# Substitutions in a minibinder against YceD

The target was the large ribosomal RNA subunit accumulation protein YceD from Burkholderiales. Its site combined an acidic, leucine-bearing stretch of loop and helix, a second helix with neighbouring strands, and a partly hydrophobic segment near the C-terminus.

Target sequence: MSNYTGLMMENTPAQSEPSSALRLNLRTLAQEQGVVEGRLALNELPRLESFLAGAPESSYVDWRLRGFMRNQAGGQPQPMVELQIQAELPMLCQRCLQPAMQKILDVALFRLVEDEPELTLEELEAEDEALCLQGLTDARALVEDQVLLALPLVPMHDACPQPIVAEGLWNEPAAMRERPSPFAVLAKLKKPG

Starting binder, a helical design of 63 residues: SIEERMRDFIERVTDAENIRLGIRAFERYFRAMLDELSEEEKERLGELLIQLRRLAEEYEAAQ

Computed backbone of the complex, before any changes:
Amino acid sequence: MSNYTGLMMENTPAQSEPSSALRLNLRTLAQEQGVVEGRLALNELPRLESFLAGAPESSYVDWRLRGFMRNQAGGQPQPMVELQIQAELPMLCQRCLQPAMQKILDVALFRLVEDEPELTLEELEAEDEALCLQGLTDARALVEDQVLLALPLVPMHDACPQPIVAEGLWNEPAAMRERPSPFAVLAKLKKPG
Amino acid sequence: SIEERMRDFIERVTDAENIRLGIRAFERYFRAMLDELSEEEKERLGELLIQLRRLAEEYEAAQ
């Protein structure tokens, strides 16, 4: 309150607070079997920026939301939304510590629900996940969350452009584990293009 | 161990302002590992995830 009465004379331009409110009625999208897609630039994805390296300023994320209704036995059809994201993001290679472009391709399947379901082992094993609706959904936030979930745990080059020069101090850190992202299993379920 | 790696990942993406995203990350990792887990491991990790969800709810209520 005091900064309001003191006038806004010390306003600093908000350079990192660009977000467009892309607010969608996902229930309607599902009922009409519609598709919405777009591209979000990095300045619309403030939480993503802290995970990037090198010169990420031109980074963007392509996204697509597809609504549909899924039939289920003994009940009303279940409204669903599928979110696809695709991006190429510079991240710090954990092997050589230089920027490496990481290709991100992810698909999430949401069940649109009115109330947060109780978390059980059965819910954890489901291939889709509950998305609790409270009116309009901020698609920007939904996309950003999904990109963050899809980031590789251990980003790495396929082949590093520079050799590792500090061999005497080299240990087997987590960066040397050539493990795929914890979420790479979902990519294995897709047919090759 | 798988449990230690999951914990490390969740801690990396979670802070006081993003604890729900950390829980989603754990859930996603758990789902990706289902075919590699024994029934006993599923039960143990499932119980851990349920406890993390409860902790997240308590933390948010304290905000």
């Amino acid at each position: 309150m005091s900064n309001y009465t003191g006038l806004m004379m010390e306003n600093t331009p908000a350079q990192s607070e660009p977000s467009s409110a892309l607010r969608l009625n996902l229930r309607t999208l599902a009922q009409e079997q519609g598709v919405v897609e777009g591209r979000l630039a990095l300045n619309e994805l403030p939480r993503l920026e802290s995970f990037l390296a090198g010169a990420p300023e031109s980074s963007y994320v392509d996204w697509r939301l597809r609504g549909f209704m899924r039939n289920q036995a003994g009940g009303q059809p279940q409204p669903m939304v599928e979110l696809q994201i695709q991006a190429e993001l510079p991240m710090l290679c954990q092997r050589c510590l230089q920027p490496a472009m990481q290709k991100i391709l992810d698909v999430a399947l949401f069940r649109l629900v009115e109330d947060e379901p109780e978390l059980t082992l059965e819910e954890l094993e489901a291939e889709d996940e509950a998305l609790c609706l409270q009116g309009l959904t901020d698609a920007r936030a939904l996309v950003e969350d999904q990109v963050l979930l899809a980031l590789p745990l251990v980003p790495m080059h396929d082949a590093c452009p520079q050799p590792i020069v500090a061999e005497g101090l080299w240990n087997e850190p987590a960066a040397m584990r050539e493990r795929p992202s914890p979420f790479a299993v979902l990519a294995k379920l897709k047919k090759p293009g | 161990s798988i449990e230690e790696r999951m914990r490390d990942f969740i801690e990396r993406v979670t802070d006081a302002e993003n604890i729900r995203l950390g829980i989603r990350a754990f859930e996603r990792y758990f789902r990706a590992m289902l075919d590699e887990l024994s029934e006993e491991e599923k039960e143990r990790l499932g119980e851990l995830l349920i406890q993390l969800r409860r902790l997240a709810e308590e933390y948010e209520a304290a905000q």

Nothing was measured experimentally: all structures were predicted, and each effect was judged by how the model scored the interface. Every step modified the best design so far, called the template, and was compared with it.

## Step 1: R24Y

Substituting R24Y in binder helix 2 was expected to reduce affinity greatly. The arginine had formed a salt bridge with target E129, hydrogen-bonded to Q146 and rested against L149. With tyrosine, the binder could not be placed reliably. A neutral, rigid ring probably could not replace a flexible side chain offering both charge and hydrogen bonds.

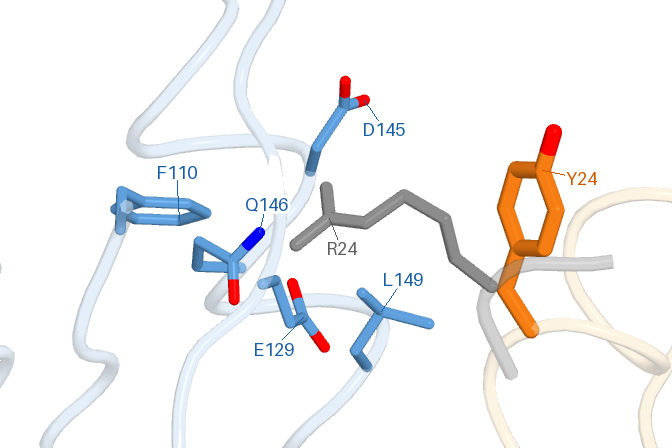
R24Y, with the old side chain in gray, the new one in orange, and target residues including E129, Q146 and L149 in blue. Only one of the repeated predictions is pictured each time, with dashes for its possible hydrogen bonds; the description keeps to bonds found in a majority of the models.

## Step 2: R31V

With R31V, also in helix 2, the design was predicted to bind far worse. Binder R31 had donated hydrogen bonds to the backbone of target L124 and A126, and the variant had no dependable binding mode. Valine's side chain cannot make those bonds and is less suited to a helix; either may have mattered.

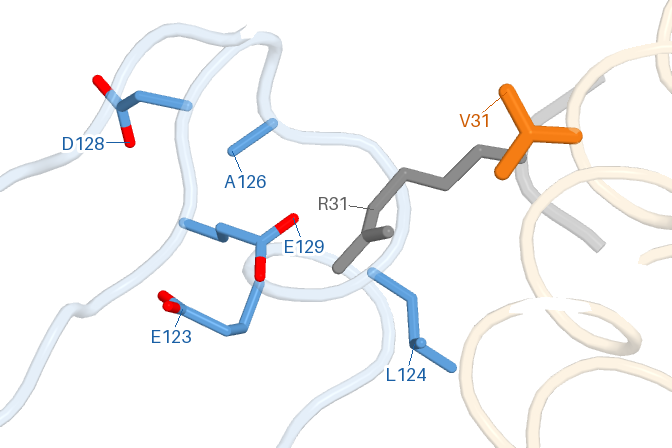
R31V beside target E123, L124, A126, D128 and E129.

## Step 3: L21W

L21W in helix 2 made a much poorer predicted binder. The leucine had nestled against D145, L148 and L149 on a target helix. The model found no convincing arrangement for the variant, suggesting that tryptophan was too bulky for this space.

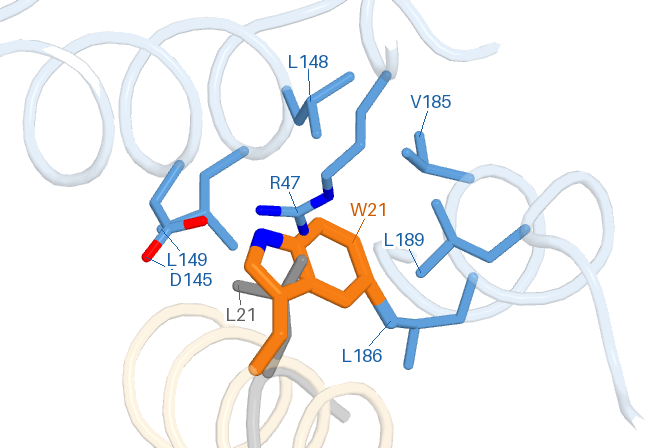
L21W among target residues including D145, L148 and L149.

## Step 4: R24A and F30H

Predicted affinity fell steeply when R24A and F30H were combined in helix 2. Alanine removed the group that had paired with target E129 and Q146, while histidine put a more polar ring where phenylalanine had met target L121 and L124. The modelled complex became uncertain, and the two effects could not be separated. The starting design remained the template.

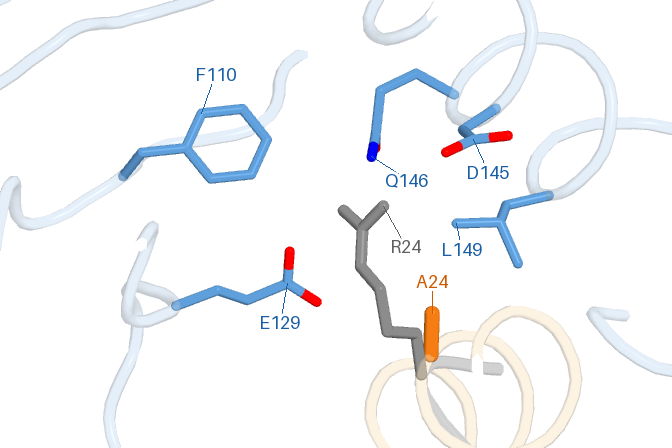
R24A with target F110, E129, D145, Q146 and L149.

## Step 5: G46L

G46L in helix 3 was expected to enhance affinity greatly. Glycine had only grazed target L121 and L124, whereas leucine packed against both, as well as L119 and T120. It probably filled a gap over this hydrophobic patch, and may also have steadied the binder helix. Elsewhere, binder R24 gained contact with target F110, and binder E36 formed a salt bridge with target R179. G46L was carried forward.

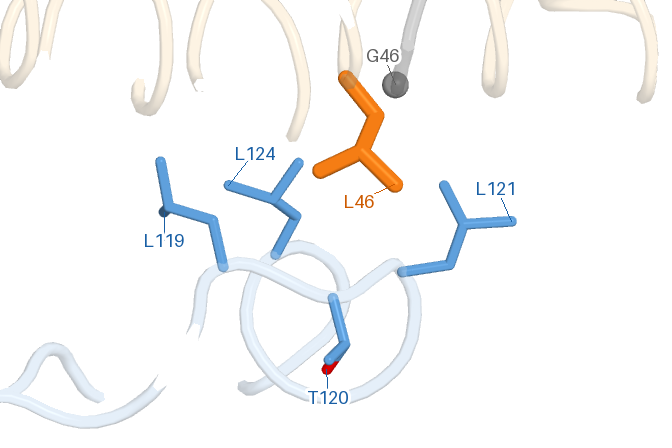
G46L facing target L119, T120, L121 and L124.

## Step 6: E27R and K42R

Predicted affinity rose with E27R in helix 2 and K42R in helix 3. Binder E27 had sat close to the like charge of target E129. Arginine kept the packing on target L124 and added hydrogen bonds to the backbone of E123, A126 and D128, plausibly a better match for this acidic stretch.

At binder position 42, lysine's salt bridge with target E125 gave way to marginal contact with L121 and E125. Binder D8, F9 and R12 also engaged target K190. This step alone could not apportion the gain, and both substitutions entered the template.

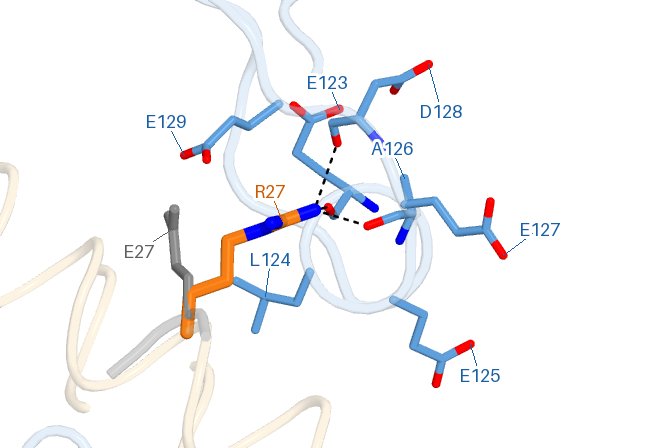
E27R alongside the target stretch from E123 to E129.

## Step 7: Y29F

Y29F in helix 2 left predicted affinity about the same. Tyrosine had leaned on target P182, while phenylalanine found no consistent partner. The binder shifted, losing helix 1 contacts with target F183 and K190 but gaining others with L153, L149 and E125. These changes may have offset one another, and the template kept its tyrosine.

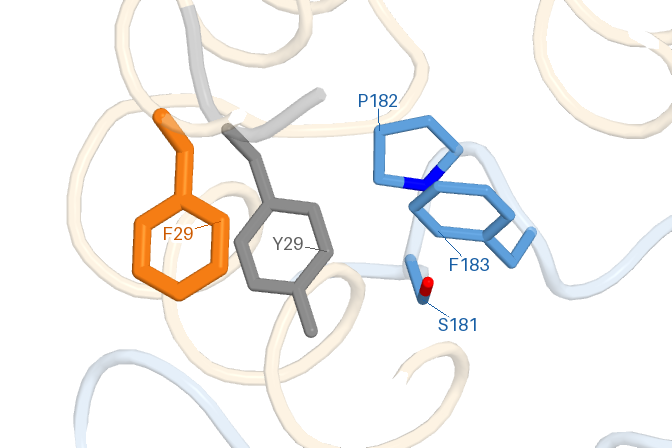
Y29F near target S181, P182 and F183.

## Step 8: R42K

The reversion R42K in helix 3 was roughly level with the template by the score. Lysine restored the salt bridge with target E125, while packing on target L189 and P182 was lost elsewhere. Since either residue served at position 42, the gain in step 6 most likely came from E27R. The template retained R42.

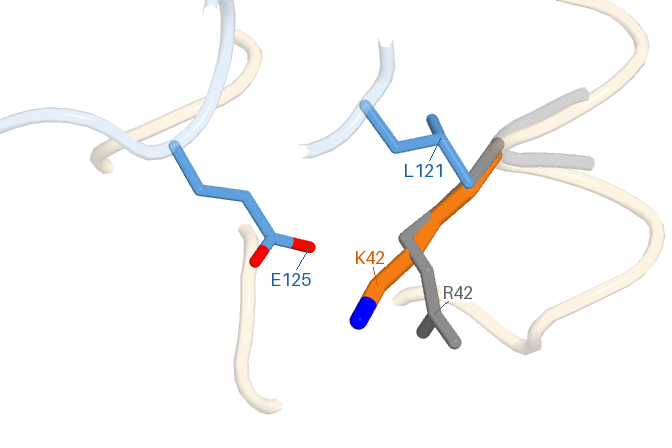
R42K next to target L121 and E125.

## Step 9: Y29F and F30L

Pairing Y29F with F30L in helix 2 gave a poorer predicted binder. Binder F30 had spanned target L121, L124 and E125, but leucine reached only L124. The binder moved, and its residue 29 met target F183 instead of P182. Because Y29F alone had been neutral, the smaller side chain at position 30 was the likelier cause, although the substitutions may have interacted.

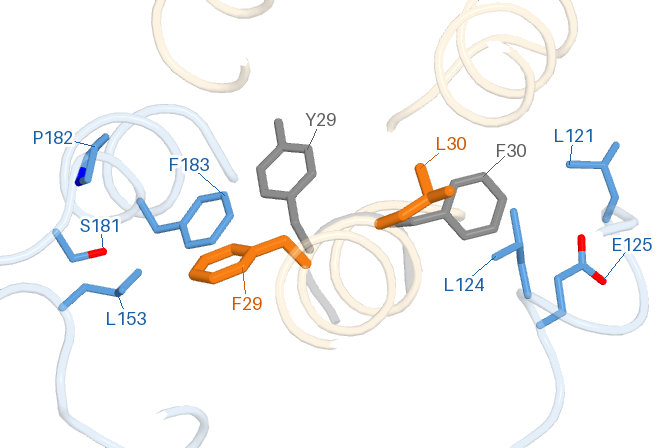
Y29F and F30L with target residues including L121, L124, P182 and F183.

## Step 10: R27Y

R27Y in helix 2 was inferior by the score. Tyrosine lay against target L119 and L124 but gave up arginine's hydrogen bonds to the backbone of E123, A126 and D128. Binder R31 rearranged its own backbone bonds, apparently without making up the loss. This part of the target seemed to prefer a positively charged donor over extra hydrophobic contact.

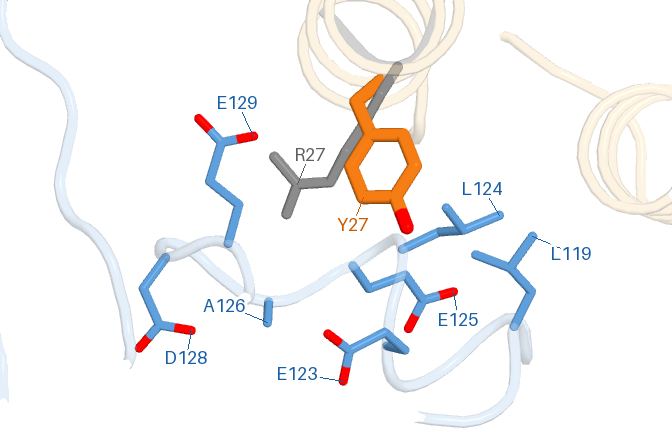
R27Y amid target residues including L119, E123, L124, A126 and D128.

## Step 11: R5L

With R5L in helix 1, the design was predicted to bind about as well as the template. Both side chains packed against target F183, suggesting that this contact needed a hydrocarbon surface more than a charge. Binder L21 gained contact with target L186, while binder I2 and F9 lost some packing. The substitution was not kept.

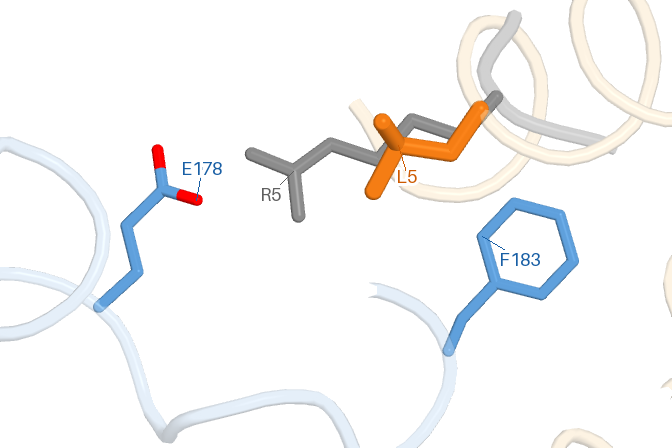
R5L beside target E178 and F183.

## Step 12: L21K and R42I

L21K in helix 2 together with R42I in helix 3 was expected to reduce affinity sharply. Binder L21 had been tucked among target D145, L148, L149 and L189, whereas binder R42 only brushed the target. No trustworthy complex emerged for the variant. Placing a charge among those leucines was the more plausible problem, though neither substitution was tested alone.

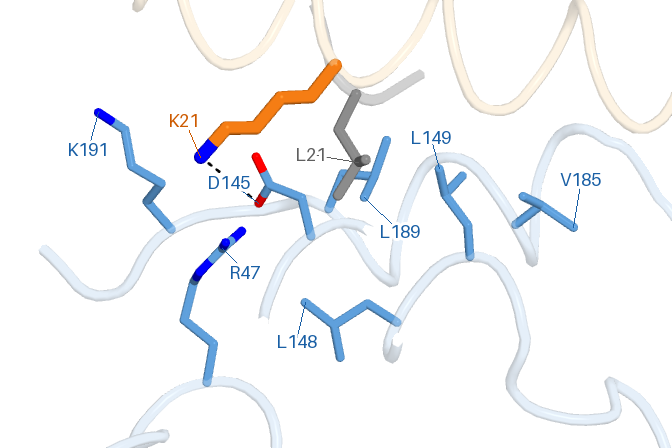
L21K surrounded by target residues including D145, L148, L149 and L189.

## Step 13: E43L

E43L in helix 3 made no appreciable difference to predicted affinity. Leucine turned a glancing contact with target L121 into real packing, and the contacts did not explain why this brought no benefit. The template kept E43.

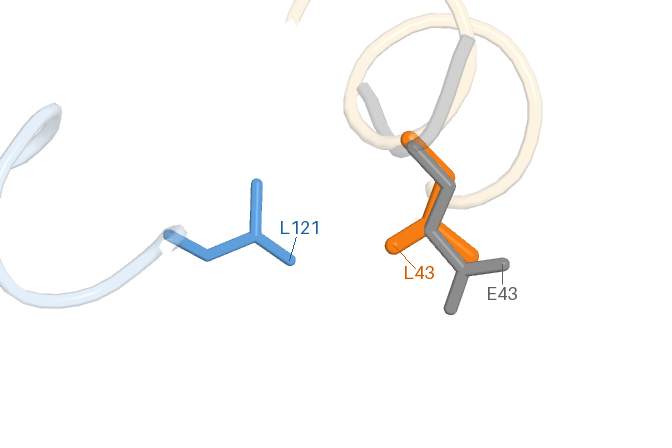
E43L next to target L121.

## Step 14: R27V and R28Y

The design carrying R27V and R28Y in helix 2 was predicted to bind worse. Valine still touched target L124 but lost the hydrogen bonds to the target backbone. Tyrosine kept the packing on target L149 and replaced a salt bridge to D106 with a hydrogen bond. The binder also shifted. Removing positive charges from an interface with an acidic partner probably hurt, but each substitution's share was unresolved.

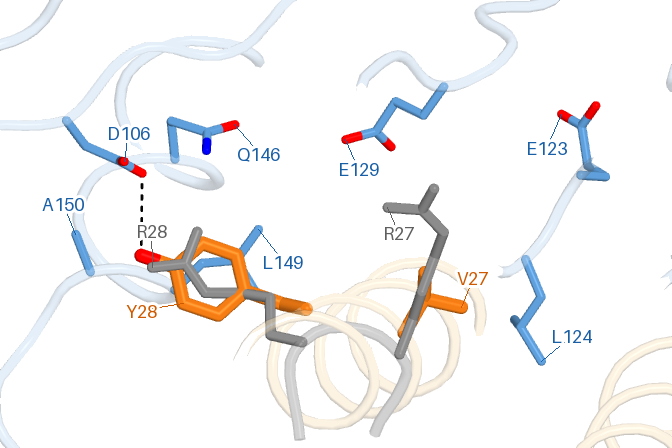
R27V and R28Y with target residues including D106, L124 and L149.

## Step 15: V13F and R31L

Predicted affinity fell with V13F, in the loop after helix 1, and R31L in helix 2. Valine had scarcely reached target L189 and K190, while phenylalanine settled on L186. Binder L31 touched target E125 but lacked arginine's hydrogen bonds to the backbone of E125 and A126. Contacts with target K190 and K191 were lost elsewhere. The result agreed with step 2 in suggesting a role for R31, although V13F may have contributed.

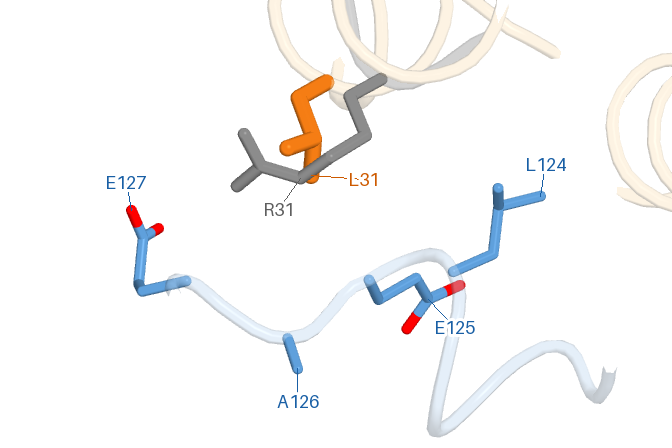
R31L alongside target L124, E125, A126 and E127.

## Final design: E27R, K42R and G46L

The best design was the template established in step 6. It was far superior to the start by the score, and its interface was predicted with confidence.

Final sequence: SIEERMRDFIERVTDAENIRLGIRAFRRYFRAMLDELSEEERERLLELLIQLRRLAEEYEAAQ

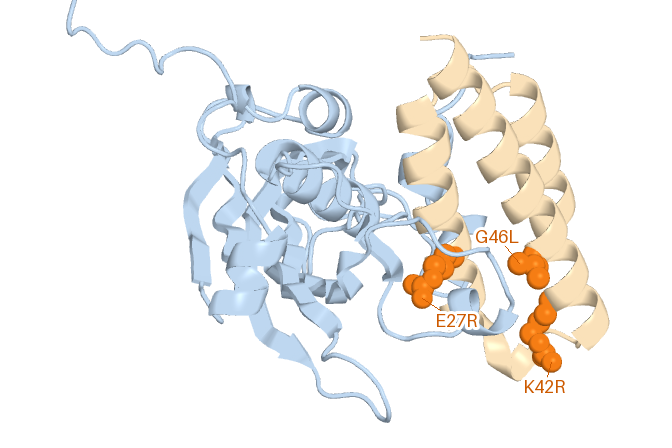
The final complex, with the target in pale blue, the binder in pale orange, and the E27R, K42R and G46L side chains as orange spheres.

## What the predictions favored against YceD

Binder helix 2 carried most of the interface, and the predictions favored arginines along it: R24 for target E129 and Q146, and R27 and R31 for the backbone of the acidic stretch from E123 to D128. Binder R28 paired with target D106, though it was never changed alone.

They also favored well-sized hydrophobic side chains: leucine at binder position 46 over target L119, L121 and L124, leucine at 21 against target L148 and L149, and probably phenylalanine at 30. Binder positions 5, 29, 42 and 43 tolerated the single substitutions tried, without predicted gain.

The changes to avoid were replacing the arginines at 24, 27 or 31 with neutral residues, leaving glycine at 46, and adding bulk at 21. Paired substitutions also argued, less firmly, against a charge at 21 or a smaller or more polar residue at 30.